Side-chain edits at the interface between a nanobody and a bacterial thioredoxin domain-containing protein

The starting design was a nanobody that rested all three complementarity-determining regions (CDRs) on a bacterial thioredoxin domain-containing protein, at a site formed mostly by loops. All structures and outcomes described here were computed, and none was measured.

Target sequence: MLIQKNLKCLFILLGLLLTAGCAKKAPLAPGDLAPDFRLNTIDNKRFYLNEHAGKVVMLNFWAPWCSVCKTEMVHLEKIYTKYKNNGFVLAGINTEEQDVDGAKVIAQEYRLTYPVLTDSKTRTVKLYGVEVLPHTVLIDRKQKVRFIHSGFKESDIRIITEEIELLLKEEK

Starting nanobody: QVQLVESGGGLVQAEGSLRLSCLVSGDINSGFIMGWYRQAPGKQREFVARINFYGSTTYADSVRGRFTISKDNSKKTLYLQMGSLQPEDTAVYYCRLKGSDTYWGQGTQVTVSS

Predicted starting complex, target first:
Amino acid sequence: MLIQKNLKCLFILLGLLLTAGCAKKAPLAPGDLAPDFRLNTIDNKRFYLNEHAGKVVMLNFWAPWCSVCKTEMVHLEKIYTKYKNNGFVLAGINTEEQDVDGAKVIAQEYRLTYPVLTDSKTRTVKLYGVEVLPHTVLIDRKQKVRFIHSGFKESDIRIITEEIELLLKEEK
Amino acid sequence: QVQLVESGGGLVQAEGSLRLSCLVSGDINSGFIMGWYRQAPGKQREFVARINFYGSTTYADSVRGRFTISKDNSKKTLYLQMGSLQPEDTAVYYCRLKGSDTYWGQGTQVTVSS
């Protein structure tokens, strides 16, 4: 069943015409099942994405050197605090596997209360097709990707908040 | 304010090599993609190569195996090593940086004579 995600070959097999073309794997898109993963928090707790089915999940990819990411964090902590008791989960994914200590310092400085994870070998970054930081993915209660935000501007906060509320109103 | 300045273009014979450079100046506050695009006379600007914030590269099919993109973060410089150049590679080459915003350089001419 599972074919390598980096290469896709198309076959038309109807007994009439066999054409073969290799196309690159399509990027993650709204409507797709969120790629599953397991990472550890900076506090050595386990985070499995699939264990949060039934909840709305935000993934936020960042790095300690990313100033725009840190500006966004102020808003993310407010969002988390507002919705965490209403079925909302937020995971901040540090993309610098070699700088867990830097991520800890920043989490303490910004007084983050949501889980902070560290990616391993760029695996989760690659699964989610992250090319620019910060990067945010909103996942609905059925584990489907619904909204993707690449980069960050202050005006995005209103939009993201509306998206979270929309997803929280949907049935489990 | 971000500025991109390309250099290293010029005239070269077919099968020759050139290395293009793109110096980045200004304040970059996000993770970003850097890349090279080119525009031949009378044609649309086309993608050549890119490299993202963690070093993953992508190439246009027409240049794969002949061109190599790289960067030197300490020098704030993006490179394009171009080998096995053909007359069809003649174009103005542009550096691009994409983060929360998009920035372009002014371009550098590459001319490949037969």

Numbering runs sequentially along each chain and follows no antibody scheme. In CDR1, Asn29 formed backbone hydrogen bonds with target Ser67 and Val68, as Gly31 did with target Leu133. In CDR2, Phe53 lay among target Trp65, Thr95 and Val130 to Leu133. In CDR3, Ser100 hydrogen-bonded to the backbone of target Phe152, and Asp101 formed a salt bridge with target Lys153. This was the first working design.

Trial 1, p.Ile33Val/p.Phe53Arg, was predicted to impair binding severely. Binder Ile33 had packed against target Glu131 and Val132, beside the Phe53 ring. The variant could not be placed reliably, perhaps because charged arginine suited the ring's largely nonpolar site poorly.

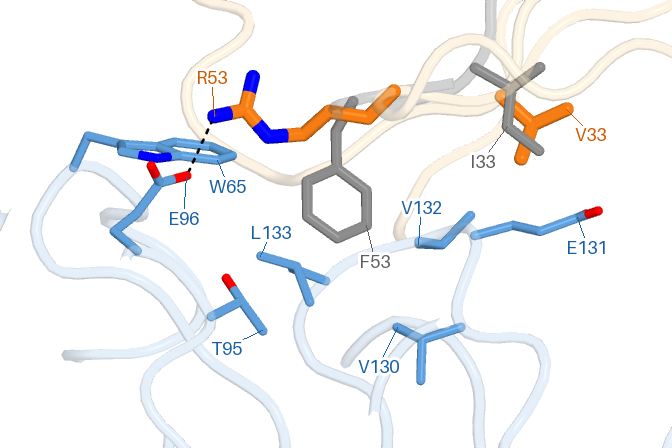
The edits p.Ile33Val/p.Phe53Arg near target Trp65, Glu131 and Val132, with old side chains gray, new ones orange and target residues blue. Here and below, any dashes link polar atoms that lie close in one sampled model; the description keeps to bonds found in a majority of the models.

Trial 2, p.Ile33Ser/p.Phe53Tyr, gave a predicted gain and became the working design. Binder Ser33 only grazed the residues that isoleucine had covered. Tyr53 kept most of the aromatic packing and added a hydrogen bond to target Thr95 and a backbone hydrogen bond with target Glu131. A hydroxyl plausibly suited the polar edge of this site, although neither edit was tested alone.

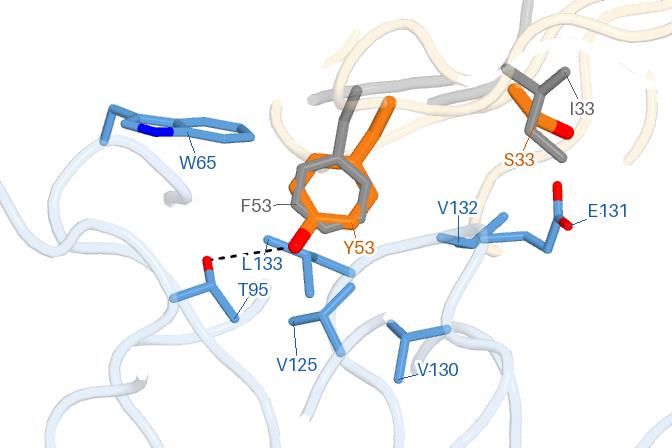
The edits p.Ile33Ser/p.Phe53Tyr beside target Trp65, Thr95 and Glu131.

Trial 3, p.Asn52Lys/p.Ser100Leu, brought a large predicted loss. Binder Asn52 had rested on target Glu131, while Ser100 had touched target Gly151 and bonded to the Phe152 backbone. Leucine lacked serine's hydroxyl, and lysine's potential attraction to the glutamate did not yield a dependable pose.

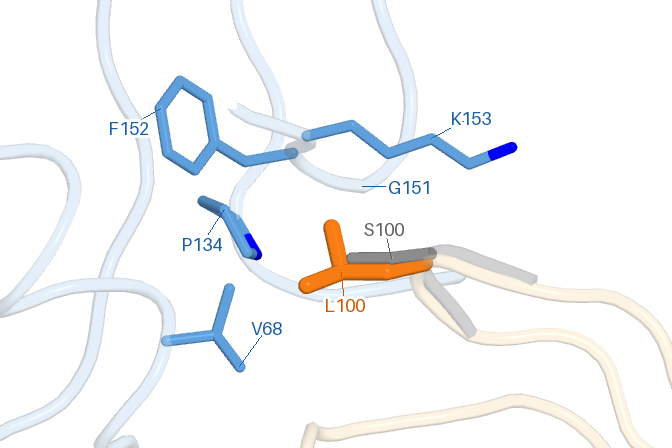
The edit p.Ser100Leu, laid onto the earlier pose, near target Gly151 and Phe152.

Trial 4, p.Gly31Val/p.Asn52Phe/p.Tyr53His/p.Tyr54Gln, produced a far poorer predicted binder. Its position was uncertain. Branched valine may have disturbed the backbone bond from binder Gly31 to target Leu133, and histidine may have covered target Trp65 less well than tyrosine.

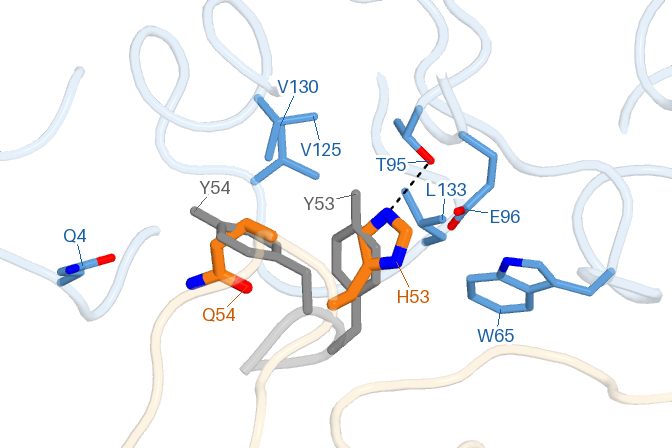
The edits p.Tyr53His/p.Tyr54Gln with target Trp65, Thr95 and Val125.

In trial 5, p.Tyr53Lys/p.Ser100Gly was predicted to diminish binding greatly. The edits removed both the ring that had lain against target Trp65 and the hydroxyl beside target Phe152, and no convincing complex emerged. Flexible, charged lysine was probably a poor substitute for a flat aromatic surface.

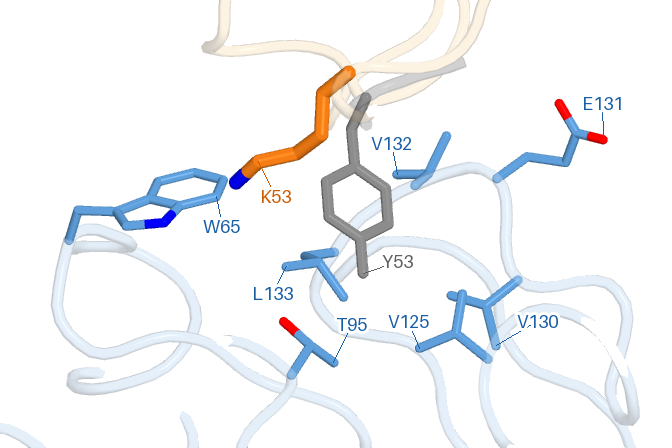
The edit p.Tyr53Lys, laid onto the earlier pose, among target Trp65, Thr95 and Leu133.

Trial 6, p.Asn29Asp/p.Ser30Tyr, gave a predicted loss. Binder Asp29 kept the backbone bond with target Ser67 but lost the one with Val68, while Tyr30 leaned on Val68 as serine had. The bulkier residue may have hindered the loop's close approach.

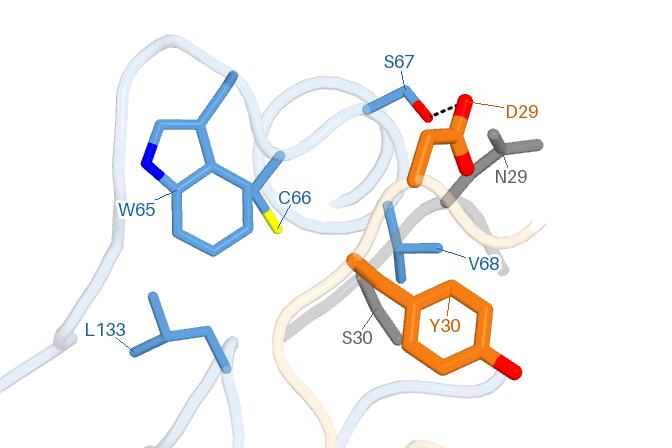
The edits p.Asn29Asp/p.Ser30Tyr beside target Ser67 and Val68.

Trial 7, p.Asn29Asp/p.Ser30Gly/p.Phe32Tyr/p.Ser100Tyr, was predicted to boost binding, and all four edits were carried forward. Binder Tyr100 spread over target Gly151, Phe152, Lys153 and Asp156, hydrogen-bonding to the last. Binder Asp29 packed against target Ser67 and Val68 and bonded to their backbone, a fitting role for a carboxylate near the start of a helix. Binder Gly30 and Tyr32 made only glancing contact, and Tyr53 lost its backbone bond with target Glu131. Since Asp29 had also appeared in trial 6, it did not ensure a gain; glycine may have given it room.

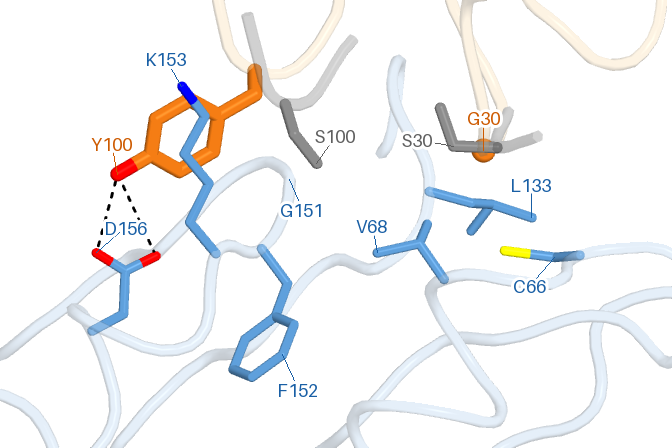
The edits p.Ser30Gly/p.Ser100Tyr with target Val68, Phe152 and Asp156.

Trial 8, p.Asp29His/p.Gly30Ile/p.Gly31Trp/p.Tyr59Met, led to a large predicted loss. No reliable pose was found. Three larger side chains probably crowded CDR1 where it had met the backbone of target Ser67, Val68 and Leu133. Binder Tyr59 had made no lasting contact.

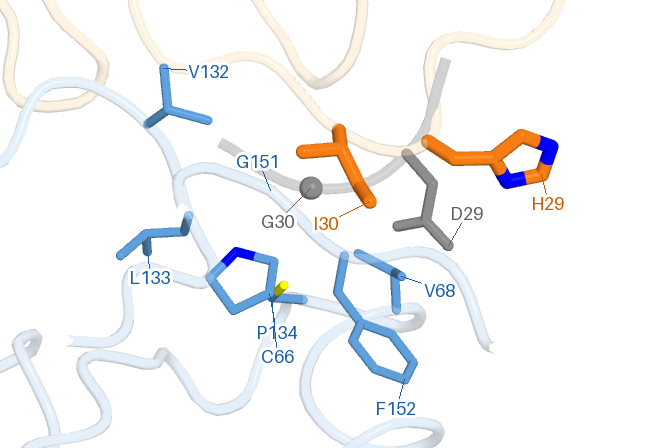
The edits p.Asp29His/p.Gly30Ile, laid onto the earlier pose, near target Cys66, Val68 and Leu133.

In trial 9, p.Gly30Ala/p.Asn52Tyr/p.Tyr100Asn/p.Asp101Tyr was predicted to impair binding strongly. Binder Asn100 bonded to the target Phe152 backbone but lacked tyrosine's broad packing, and the salt bridge to target Lys153 disappeared. Binder Ala30 took over packing against target Val68 from Asp29, which switched to backbone-to-backbone bonds. Binder Tyr52 still touched target Glu131, and Ser33 gained a hydrogen bond to it, apparently too little compensation.

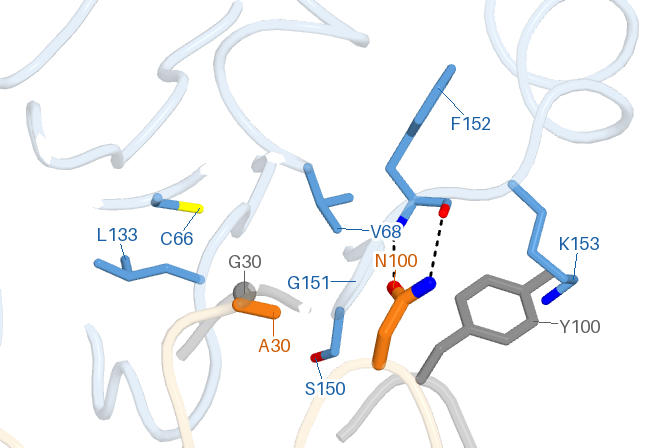
The edits p.Gly30Ala/p.Tyr100Asn beside target Val68, Phe152 and Lys153.

Trial 10, p.Gly31Ser/p.Tyr59Val/p.Tyr100Arg/p.Asp101Gln, yielded a much poorer predicted binder. Its contacts could not be assigned with confidence. Exchanging the CDR3 ring for a positive charge while neutralizing the partner of target Lys153 may have been unfavorable, as may adding a side chain beside target Leu133.

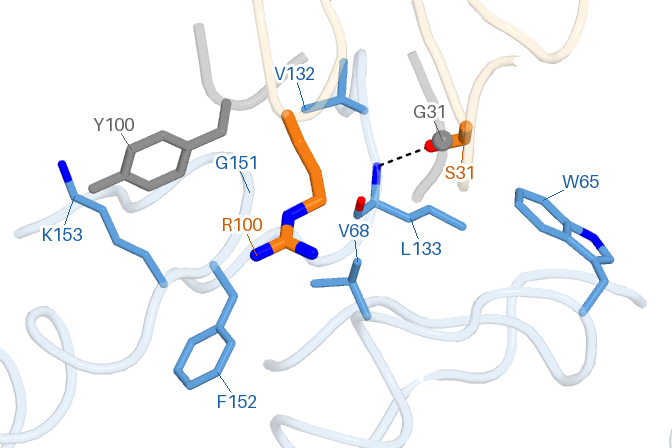
The edits p.Gly31Ser/p.Tyr100Arg with target Leu133, Phe152 and Lys153.

Trial 11, p.Tyr53Asn/p.Tyr54His/p.Thr57Leu/p.Asp101Glu, was predicted to diminish binding sharply. The variant had no well-defined placement. Asparagine was probably too small to span target Trp65, Thr95 and Leu133 as tyrosine had, although the edits also lengthened the acid facing target Lys153 and changed the ring on target Val125.

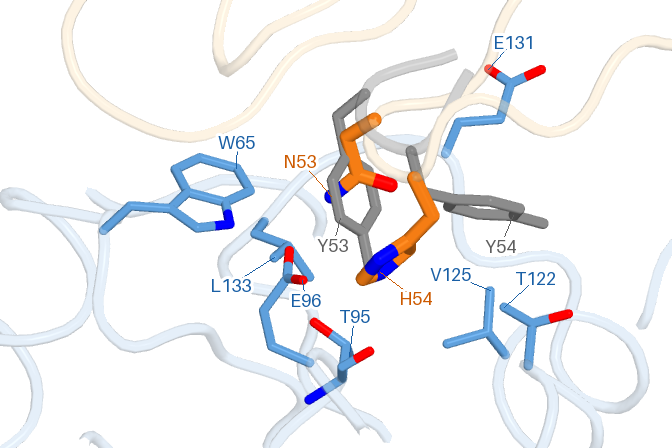
The edits p.Tyr53Asn/p.Tyr54His near target Trp65, Thr95 and Val125.

Trial 12, p.Asp29Gly/p.Gly30Tyr/p.Tyr53Phe/p.Tyr100Ser, gave a large predicted loss. Binder Phe53 filled the aromatic site without bonding to target Thr95, and Ser100 traded tyrosine's contacts for a bond to the target Phe152 backbone. These losses seemingly outweighed a new hydrogen bond from binder Asn52 to target Glu131. In CDR1, Gly29 bonded to target Ser67 and Val68 through its backbone, and Tyr30 lay against Val68.

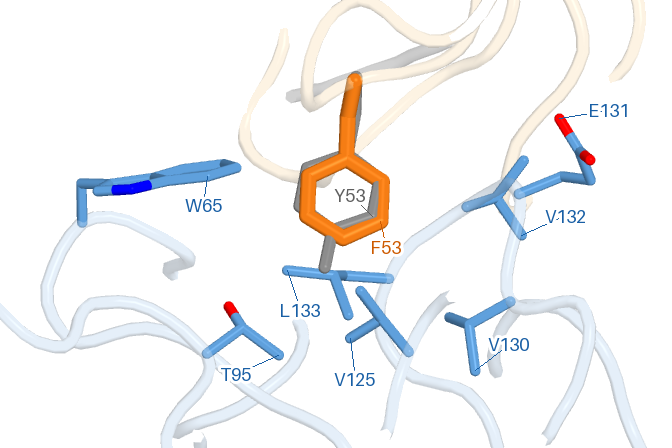
The edit p.Tyr53Phe among target Trp65, Thr95 and Val132.

In trial 13, p.Asn52Gly/p.Tyr53Phe/p.Lys98Thr/p.Tyr100Phe made a far poorer predicted binder. Both rings remained, without the hydroxyls that had reached target Thr95 and Asp156. This suggested that those bonds mattered, but the pose was unreliable, and the other edits altered residues beside target Glu131 and Val132.

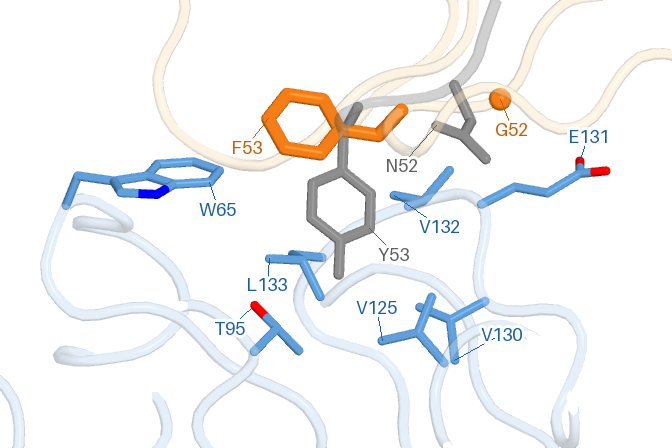
The edits p.Asn52Gly/p.Tyr53Phe with target Trp65, Thr95 and Glu131.

Trial 14, p.Asn52Ala/p.Tyr54Gln, was predicted to improve binding and became the working design. Binder Tyr54 had packed against target Thr122, Val125 and Lys126, whereas Gln54 merely brushed Val125 and Val130. However, binder Ala52 stayed against target Glu131, binder Arg50 now packed there too, and Tyr53 regained its backbone bond with that glutamate and added contact with target Val130. The smaller side chains may together have let CDR2 settle closer.

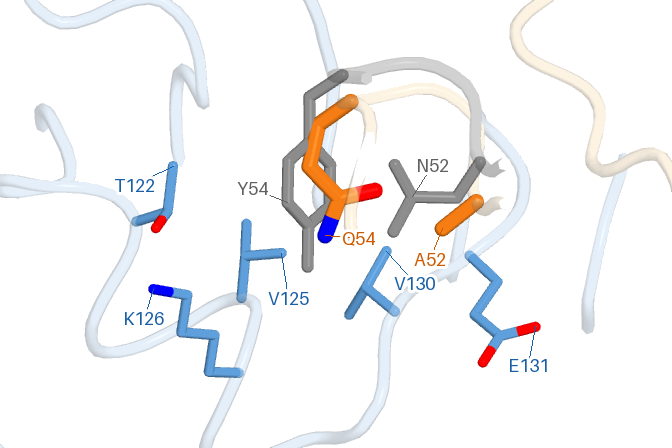
The edits p.Asn52Ala/p.Tyr54Gln beside target Val125, Val130 and Glu131.

Trial 15, p.Gly30Phe/p.Tyr100Met, brought a large predicted loss. Binder Met100 touched target Val68, Pro134, Gly151 and Phe152 but gave up Lys153 and Asp156. Binder Phe30 pressed on target Val68, while Asp29 lost its hold there and was left with a backbone-to-backbone bond to Ser67, again suggesting that bulk at position 30 displaced its neighbor.

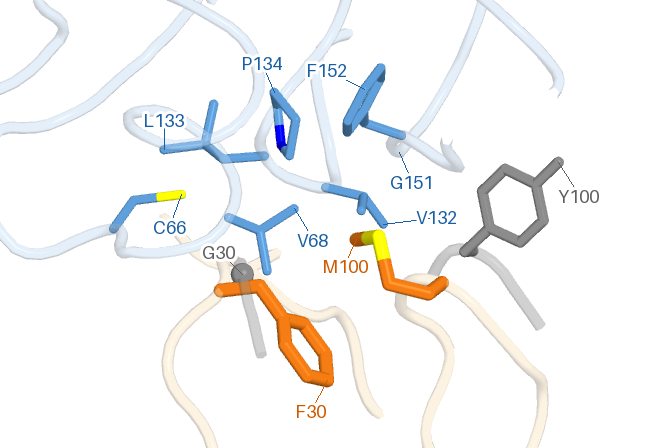
The edits p.Gly30Phe/p.Tyr100Met near target Val68, Pro134 and Phe152.

The design from trial 14 was the best overall, a far better predicted binder than the start, with a confidently modelled interface. It carried p.Asn29Asp/p.Ser30Gly/p.Phe32Tyr/p.Ile33Ser/p.Asn52Ala/p.Phe53Tyr/p.Tyr54Gln/p.Ser100Tyr.

Final nanobody: QVQLVESGGGLVQAEGSLRLSCLVSGDIDGGYSMGWYRQAPGKQREFVARIAYQGSTTYADSVRGRFTISKDNSKKTLYLQMGSLQPEDTAVYYCRLKGYDTYWGQGTQVTVSS

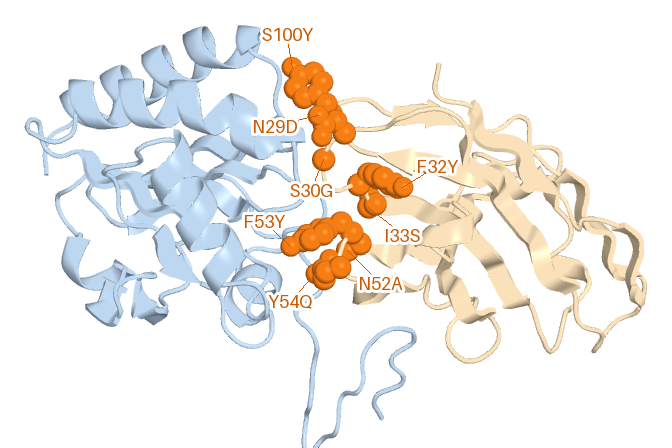
The final complex, with the target pale blue, the binder pale orange and side chains that differ from the start as orange spheres.

Because edits always came in groups, preferences at single positions remained inferences. The predictions favored two binder tyrosines that combined packing with a hydrogen bond: Tyr53 against target Trp65 and Val130 to Leu133, reaching Thr95, and Tyr100 across target Gly151 to Lys153, reaching Asp156. They also favored complementary charges, with binder Arg50 and Asp101 forming salt bridges to target Glu131 and Lys153, respectively. Elsewhere they preferred compact binder residues: Asp29 at the backbone of target Ser67 and Val68, glycines at 30 and 31, and alanine at 52, with no ring needed at 54. They disfavored combinations that added bulk at binder positions 30, 31 or 52, replaced Asp101, or removed the ring or hydroxyl of Tyr53 or Tyr100.